Engineer: A phenylalanine on a loop stands out at this site on a DUF2237 domain-containing protein from Dikarya. The target sequence is: MSKSLNVFKQPLTLHSTTPLTGYLRTGYCEVPASDFGNHAIAAEVTEEFLDFTAKQGNDLRPIPGMKGGCKWCLCASRWLEAFEARERDPSGEKIVPKVWLSATNEKALGKVRLEDLRAFAVDGKE

The starting design is a 93-residue minibinder: DDEEEEKLEKKIRKYLRKKRKEGVSKEELREIFKLLKIVHNNPDIIGEIKNYILEYKIVRKIYEKFPVKEFGDKADIIFAGLLLKAINEVLKE

The two are predicted to dock like this:
């Protein structure tokens, strides 16, 4: 069980153990002070995101088993890059990973607005 | 734990500033920064990156005082992250 809080100030939930994710590789999107990258966003990546973020210098494909559909704790700024590029990228909104708000660390909110996350959330809304 | 990590980061920053005044170049710090940024995107390779950064005397001195026992098997990734943050701050100066 994580001591961290999600974006609702509730206990952070597990994101994924297959693949094992999180900066500390605990399956939770925990963001210790040492996490320079702020890997707070509990995401499900798409192939389009993986291509997009690789072009930005963030190639995730070397991670064993990484492919579209994988759950991963993303650097908040990398999620934001995709969100901000969605209207000009040829793949459109497909480049923006879906997110689980219950598993997204509250520290994401220092970089990304909650309303923007909600637009791509699997949980916590219709 | 965040409070302890923050205290460690501040100690590292203070040491880096001292060494900058003693003549350690920004270019050397940028070299170390580039290596640590690779871990930022893929913590699984920390063991390999550690070998390269420990070739720098300044890094070895910081690592010698790092409380490895306290962090266990997470010690190297925590060390790398705190060093990266501290170097980033010093390079802004």
């Amino acid at each position: 069980m994580s001591k961290s809080l999600n974006v609702f100030k509730q206990p952070l939930t597990l994101h994924s153990t297959t693949p094992l994710t999180g900066y500390l590789r605990t399956g939770y999107c925990e963001v210790p002070a040492s996490d320079f990258g702020n890997h707070a966003i509990a995401a499900e990546v798409t192939e389009e995101f993986l291509d997009f973020t690789a072009k930005q210098g963030n190639d995730l494909r070397p991670i064993p088993g990484m492919k579209g559909g994988c759950k991963w704790c993303l650097c908040a700024s990398r999620w934001l890059e995709a969100f901000e590029a969605r209207e000009r990228d040829p793949s459109g909104e497909k480049i923006v990973p879906k997110v689980w708000l219950s598993a997204t660390n509250e520290k994401a909110l220092g970089k990304v607005r909650l309303e923007d996350l909600r637009a791509f959330a699997v949980d916590g809304k219709e | 734990d965040d409070e302890e990590e923050e205290k460690l980061e501040k100690k590292i920053r203070k040491y880096l500033r001292k060494k900058r005044k003693e003549g350690v170049s920004k270019e050397e710090l940028r070299e170390i920064f580039k290596l640590l940024k690779i871990v930022h995107n893929n913590p699984d390779i920390i063991g390999e990156i550690k070998n390269y950064i420990l070739e720098y005397k300044i890094v070895r001195k910081i690592y010698e005082k790092f409380p490895v026992k306290e962090f266990g098997d997470k010690a190297d990734i925590i060390f790398a992250g705190l060093l990266l943050k501290a170097i980033n701050e010093v390079l802004k100066e």

How do they meet?

Analyst: That phenylalanine, target F36, lies against binder H40 from helix 2 and L84, K85 and N88 from helix 5. Binder helix 1 reaches target A33 and S34. Every structure and binding verdict here comes from prediction, not measurement.

Engineer: Each round edits the best binder so far, the reference. First comes I78->N + L82->T + K85->I. All three touch target S34, and the lysine also meets F36 and hydrogen-bonds to the A33 backbone.

Analyst: Computed binding goes down sharply, and no reliable pose emerges. Making two hydrophobic contacts polar while removing a hydrogen-bond donor probably loosens helix 5.

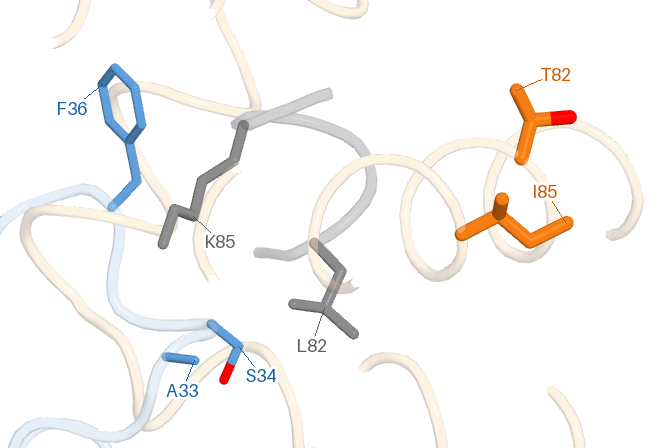
K85->I + L82->T overlaid on the reference pose near target A33, S34 and F36, with old side chains gray, new ones orange and target residues blue. Dashes in these pictures mark polar contacts in a single prediction; the text counts only contacts that most of the models share.

Engineer: What about I77->M + G81->N + L82->Q + K85->W? Binder I77 rests on target Y23, G81 grazes Y23 and S34, and the other two hold the loop as before.

Analyst: The calculation strongly disfavors it. The binder's placement becomes uncertain, perhaps because asparagine and tryptophan crowd the target loop.

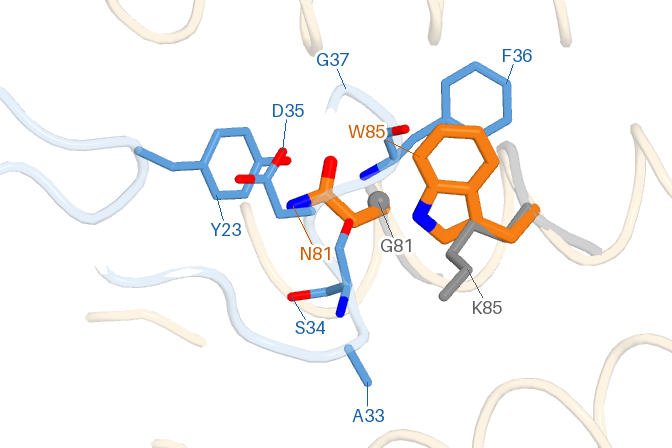
K85->W + G81->N on the reference pose, with target Y23 and A33 through G37.

Engineer: Next is D2->W + I77->V + I78->Q. Binder D2 hydrogen-bonds to the target's A33 backbone and forms a salt bridge with its K107. The isoleucines touch target Y23 and S34.

Analyst: It is far inferior by the score, with no dependable pose. Tryptophan cannot pair charges, and both isoleucine edits reduce hydrophobic surface, so any could contribute.

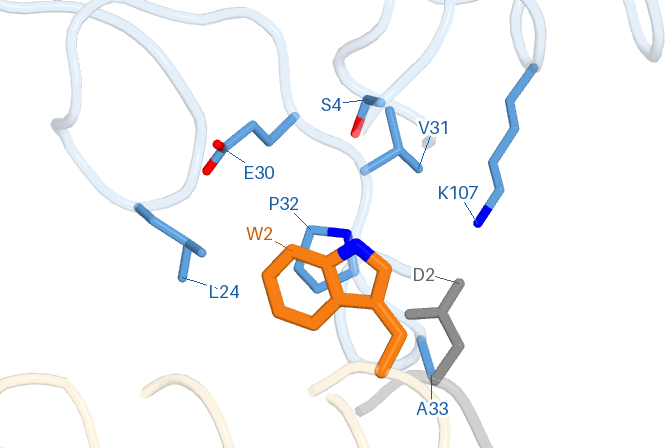
D2->W near target P32, A33 and K107.

Engineer: And R13->L + D73->P + L84->A? Only the leucine has a steady partner, target F36.

Analyst: Predicted affinity decreases, though less steeply. The docking is uncertain. Alanine probably covers less of the ring, but the other edits could affect the binder's fold.

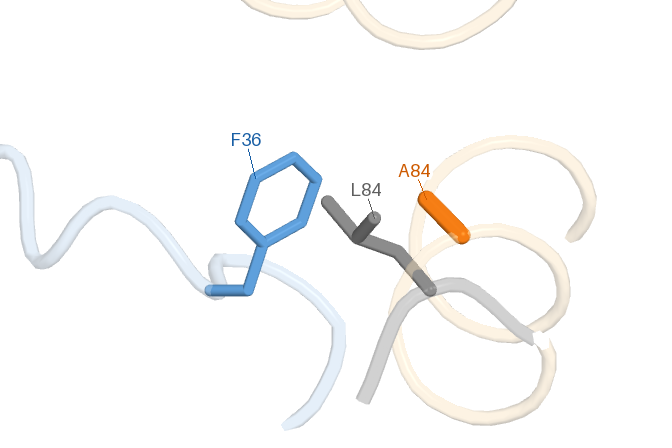
L84->A beside target F36.

Engineer: Then D2->N + G81->K + L84->D, where the old residues meet target A33 and K107, skim Y23 and S34, and touch F36, respectively.

Analyst: Computed binding drops a long way, leaving no trustworthy pose. A carboxylate likely suits the phenyl ring poorly, lysine may not fit, and asparagine lacks the charge for a salt bridge.

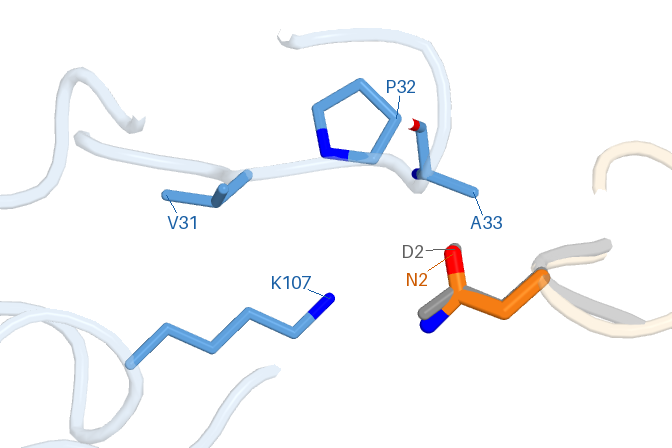
D2->N on the reference pose, near target A33 and K107.

Engineer: How does N41->D + P43->Y + L84->I fare? The asparagine has no steady contact, the proline touches target Y23 and R25, and the leucine touches F36.

Analyst: Predicted affinity is about level, so the reference stays. Binder D41 finds no partner, Y43 lies on target R25, and I84 keeps target F36, suggesting that a similar hydrophobe can serve there. Elsewhere, binder F33 reaches that ring and I77 makes a backbone hydrogen bond to target Y23, but binder K37 nears the like-charged target R78.

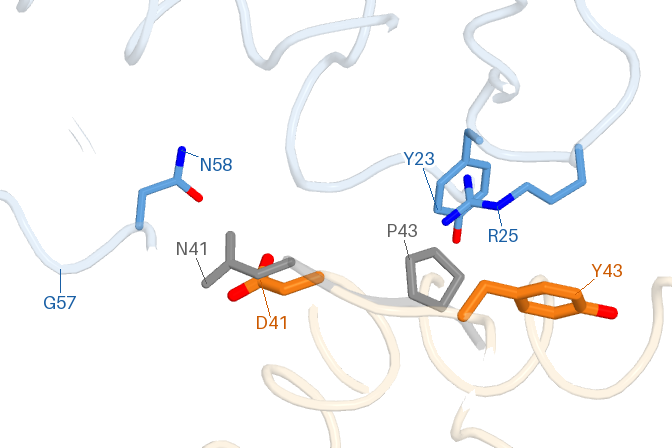
P43->Y + N41->D with target Y23, R25, G57 and N58.

Engineer: Now D2->E + N41->D + D44->A. The two original aspartates pair with target K107 and R25, while the asparagine is unpartnered.

Analyst: This is heavily disfavored by the calculation, and the pose is unresolved. Glutamate keeps the charge but may misplace it, and alanine removes the other salt bridge. Their effects cannot be separated.

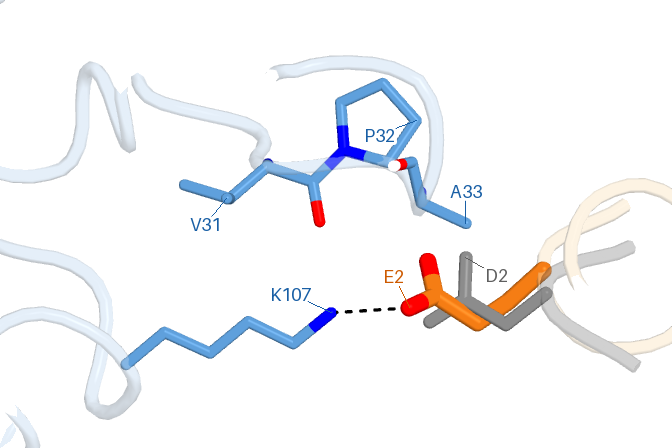
D2->E near target A33 and K107.

Engineer: What of E5->I + H40->R + G81->A? Binder E5 hydrogen-bonds to target A33 and S34. The histidine sits against target F36, G37 and H39, bonding to the G37 backbone, and the glycine brushes Y23 and S34.

Analyst: Predicted affinity decreases greatly. No pose is convincing, possibly because arginine is too long for the histidine's niche or the glycine's spot has little spare room.

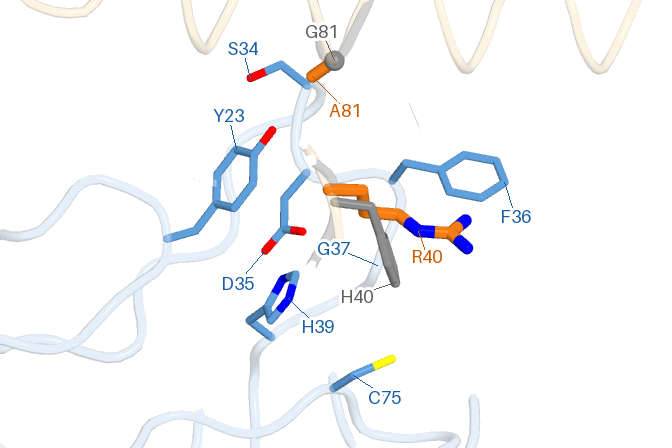
H40->R + G81->A on the reference pose, among target Y23, S34, F36, G37 and H39.

Engineer: Next, E5->L + N42->S + P43->Q. The glutamate bonds to target A33 and S34, the asparagine grazes R25, and the proline contacts Y23 and R25.

Analyst: Computed binding goes up, and this becomes the reference. Binder L5 rests on target A33 and Q43 on target R25, while S42 has no steady partner. Binder F33 gains target F36, I77 gains a backbone bond to target Y23, and D44 loses its salt bridge. Apparently neither that bridge nor the glutamate's hydrogen bonds are essential, and leucine may suit alanine's nonpolar surface.

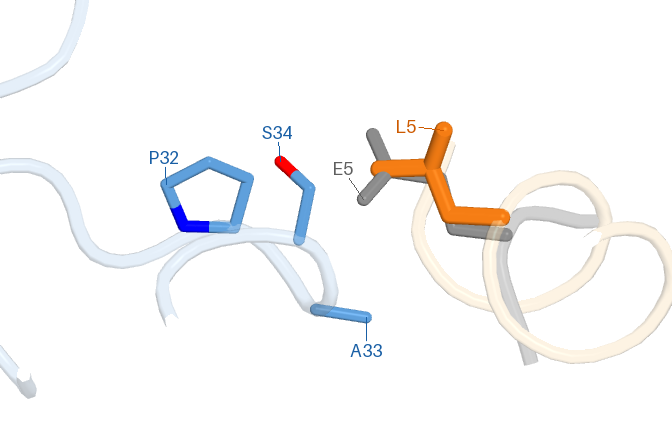
E5->L beside target P32, A33 and S34.

Engineer: From there, D2->M + I77->M + N88->F? The aspartate holds target A33 and K107, the isoleucine Y23, and the asparagine F36.

Analyst: By the score it is much inferior, with no settled placement. The lost charge pair is one plausible cause, and extra bulk beside target F36 is another.

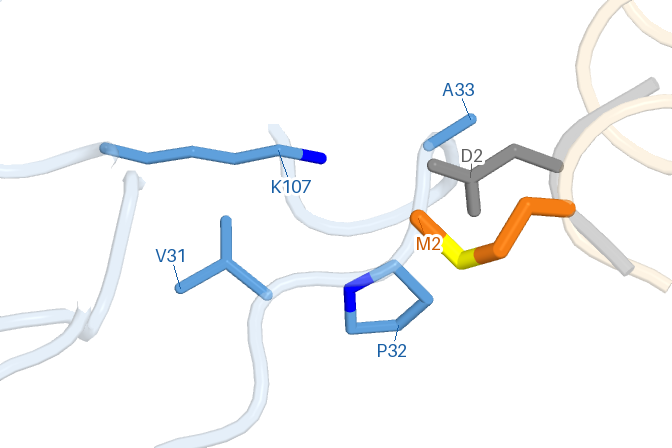
D2->M on the reference pose, near target A33 and K107.

Engineer: Consider L5->Y + K74->L + K85->R. The leucine touches target A33, and the lysines bond to the target backbone at L24 and A33, the latter lysine also touching F36.

Analyst: Computed binding falls steeply, and the new contacts cannot be trusted. Leucine's side chain cannot donate a hydrogen bond, while tyrosine and arginine may be too broad beside target A33.

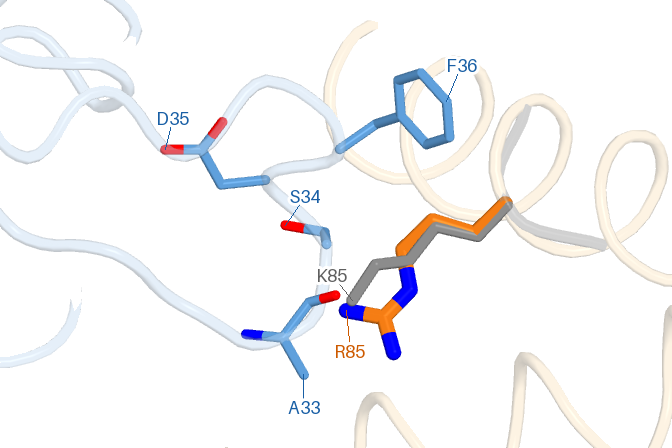
K85->R on the reference pose, along target A33 through F36.

Engineer: And Q43->Y + I77->G + L84->W + N88->M? The first two contact target R25 and Y23, and the others flank F36.

Analyst: The calculation disfavors it by a wide margin and gives no firm pose. Tyrosine at binder position 43 appears in the neutral round, so suspicion falls more on glycine, which removes packing and weakens helices, or on crowding around target F36.

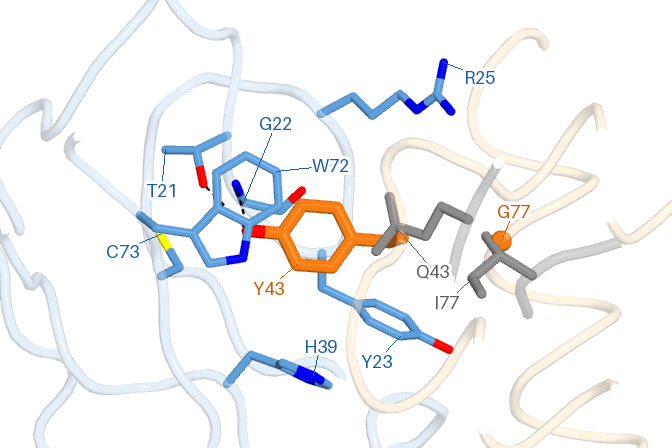
Q43->Y + I77->G with target Y23, R25, H39 and W72.

Engineer: Then K19->L + N41->E + G47->D. The asparagine just brushes target N58, and the others have no steady contact.

Analyst: This is superior by the score, and all three edits carry forward. Binder E41 forms a salt bridge with target R78, lies against C75 and makes a backbone hydrogen bond to H39. Binder H40 and S42 gain hydrogen bonds to target F36 and N58, although binder K37 approaches target R78. Glutamate may reach a charge that the shorter aspartate misses, but the edit is not isolated.

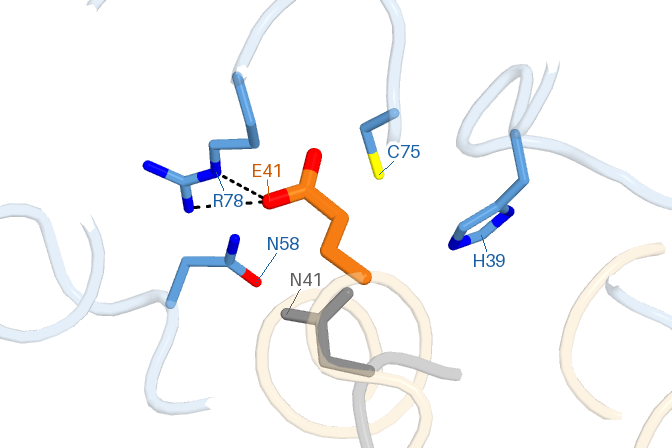
N41->E among target H39, N58, C75 and R78.

Engineer: What about D2->L + I78->H + K85->F? The aspartate and lysine both bond to target A33, also meeting K107 and F36 respectively, and the isoleucine touches S34.

Analyst: There is a large decrease in predicted affinity, without a credible pose. Neither nonpolar replacement can make those side-chain hydrogen bonds, which likely releases the loop.

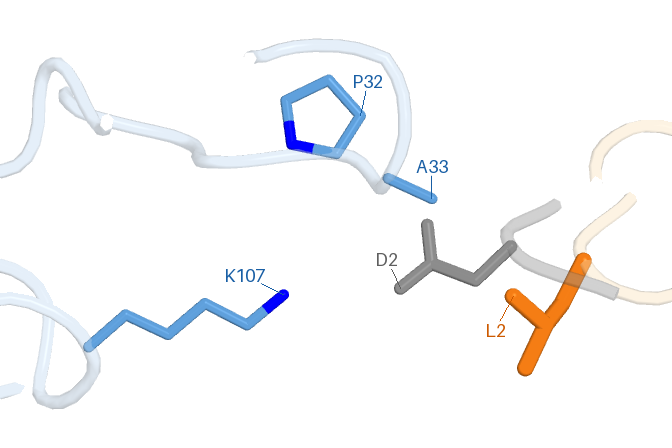
D2->L on the reference pose, near target P32, A33 and K107.

Engineer: Now D2->A + F33->L + H40->F. The aspartate holds target A33 and K107, and the phenylalanine meets F36. The histidine touches target Y23, D35, F36 and H39 and bonds to the F36 and G37 backbone.

Analyst: It is strongly disfavored by the calculation, and the docking is unclear. Phenylalanine offers a ring without histidine's hydrogen-bonding nitrogens, which may compound the lost salt bridge.

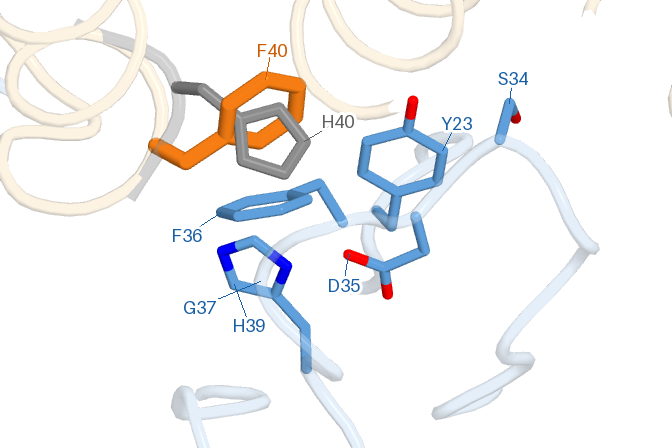
H40->F on the reference pose, among target Y23, D35, F36, G37 and H39.

Engineer: And V39->I + D44->Y + K61->I + I87->L? The aspartate lightly touches target D59, and the rest have no steady contact.

Analyst: Predicted affinity increases, making this the reference. Binder Y44 lies on target P62, and binder H40 adds a hydrogen bond to target D35. Aromatic rings often pair well with proline, a plausible reason here, though the other three edits, still without steady contacts, might adjust the fold.

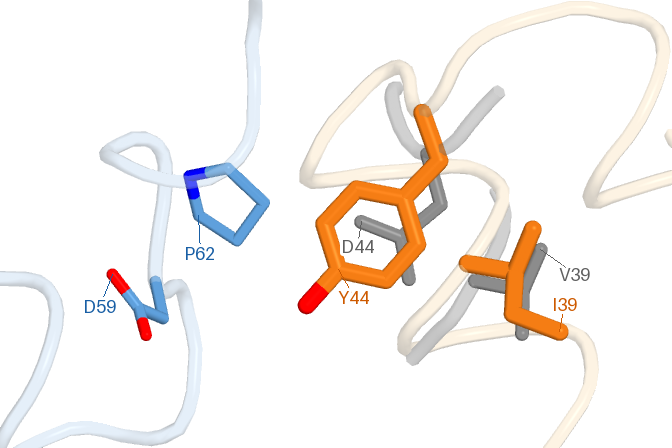
D44->Y + V39->I with target D59 and P62.

Engineer: Which design is best overall?

Analyst: That one, far superior to the start by the score and with a confidently predicted interface. It carries E5->L + K19->L + V39->I + N41->E + N42->S + P43->Q + D44->Y + G47->D + K61->I + I87->L, giving: DDEELEKLEKKIRKYLRKLRKEGVSKEELREIFKLLKIIHESQYIIDEIKNYILEYKIVRIIYEKFPVKEFGDKADIIFAGLLLKALNEVLKE

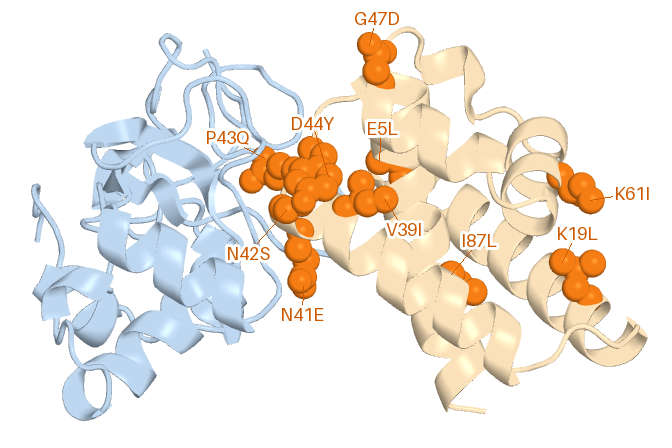
The final complex, target pale blue and binder pale orange, with side chains that differ from the start as orange spheres.

Engineer: So what does this target want from a binder?

Analyst: The predictions favor surrounding target F36 with binder F33, H40, K85, N88 and a medium-sized hydrophobe at 84. They favor polar anchors too: binder D2 for target A33 and K107, binder K85 for the A33 backbone, and binder H40 for target D35 through G37. Binder I77, I78 and L82 supply aliphatic cover for target Y23 and S34, as L5 does for target A33.

Around the end of binder helix 2, they favor glutamate at 41 facing target R78, tyrosine at 44 on target P62, and glutamine at 43, which in the final model hydrogen-bonds to target R25 and C73 and touches H39 and W72.

Edits always come in groups, so single-position preferences remain inferences. Still, computed binding goes down in every round that replaces binder D2, H40, I77, I78, G81 or K85. The predictions favor keeping those, and avoiding charge or large size changes at binder position 84.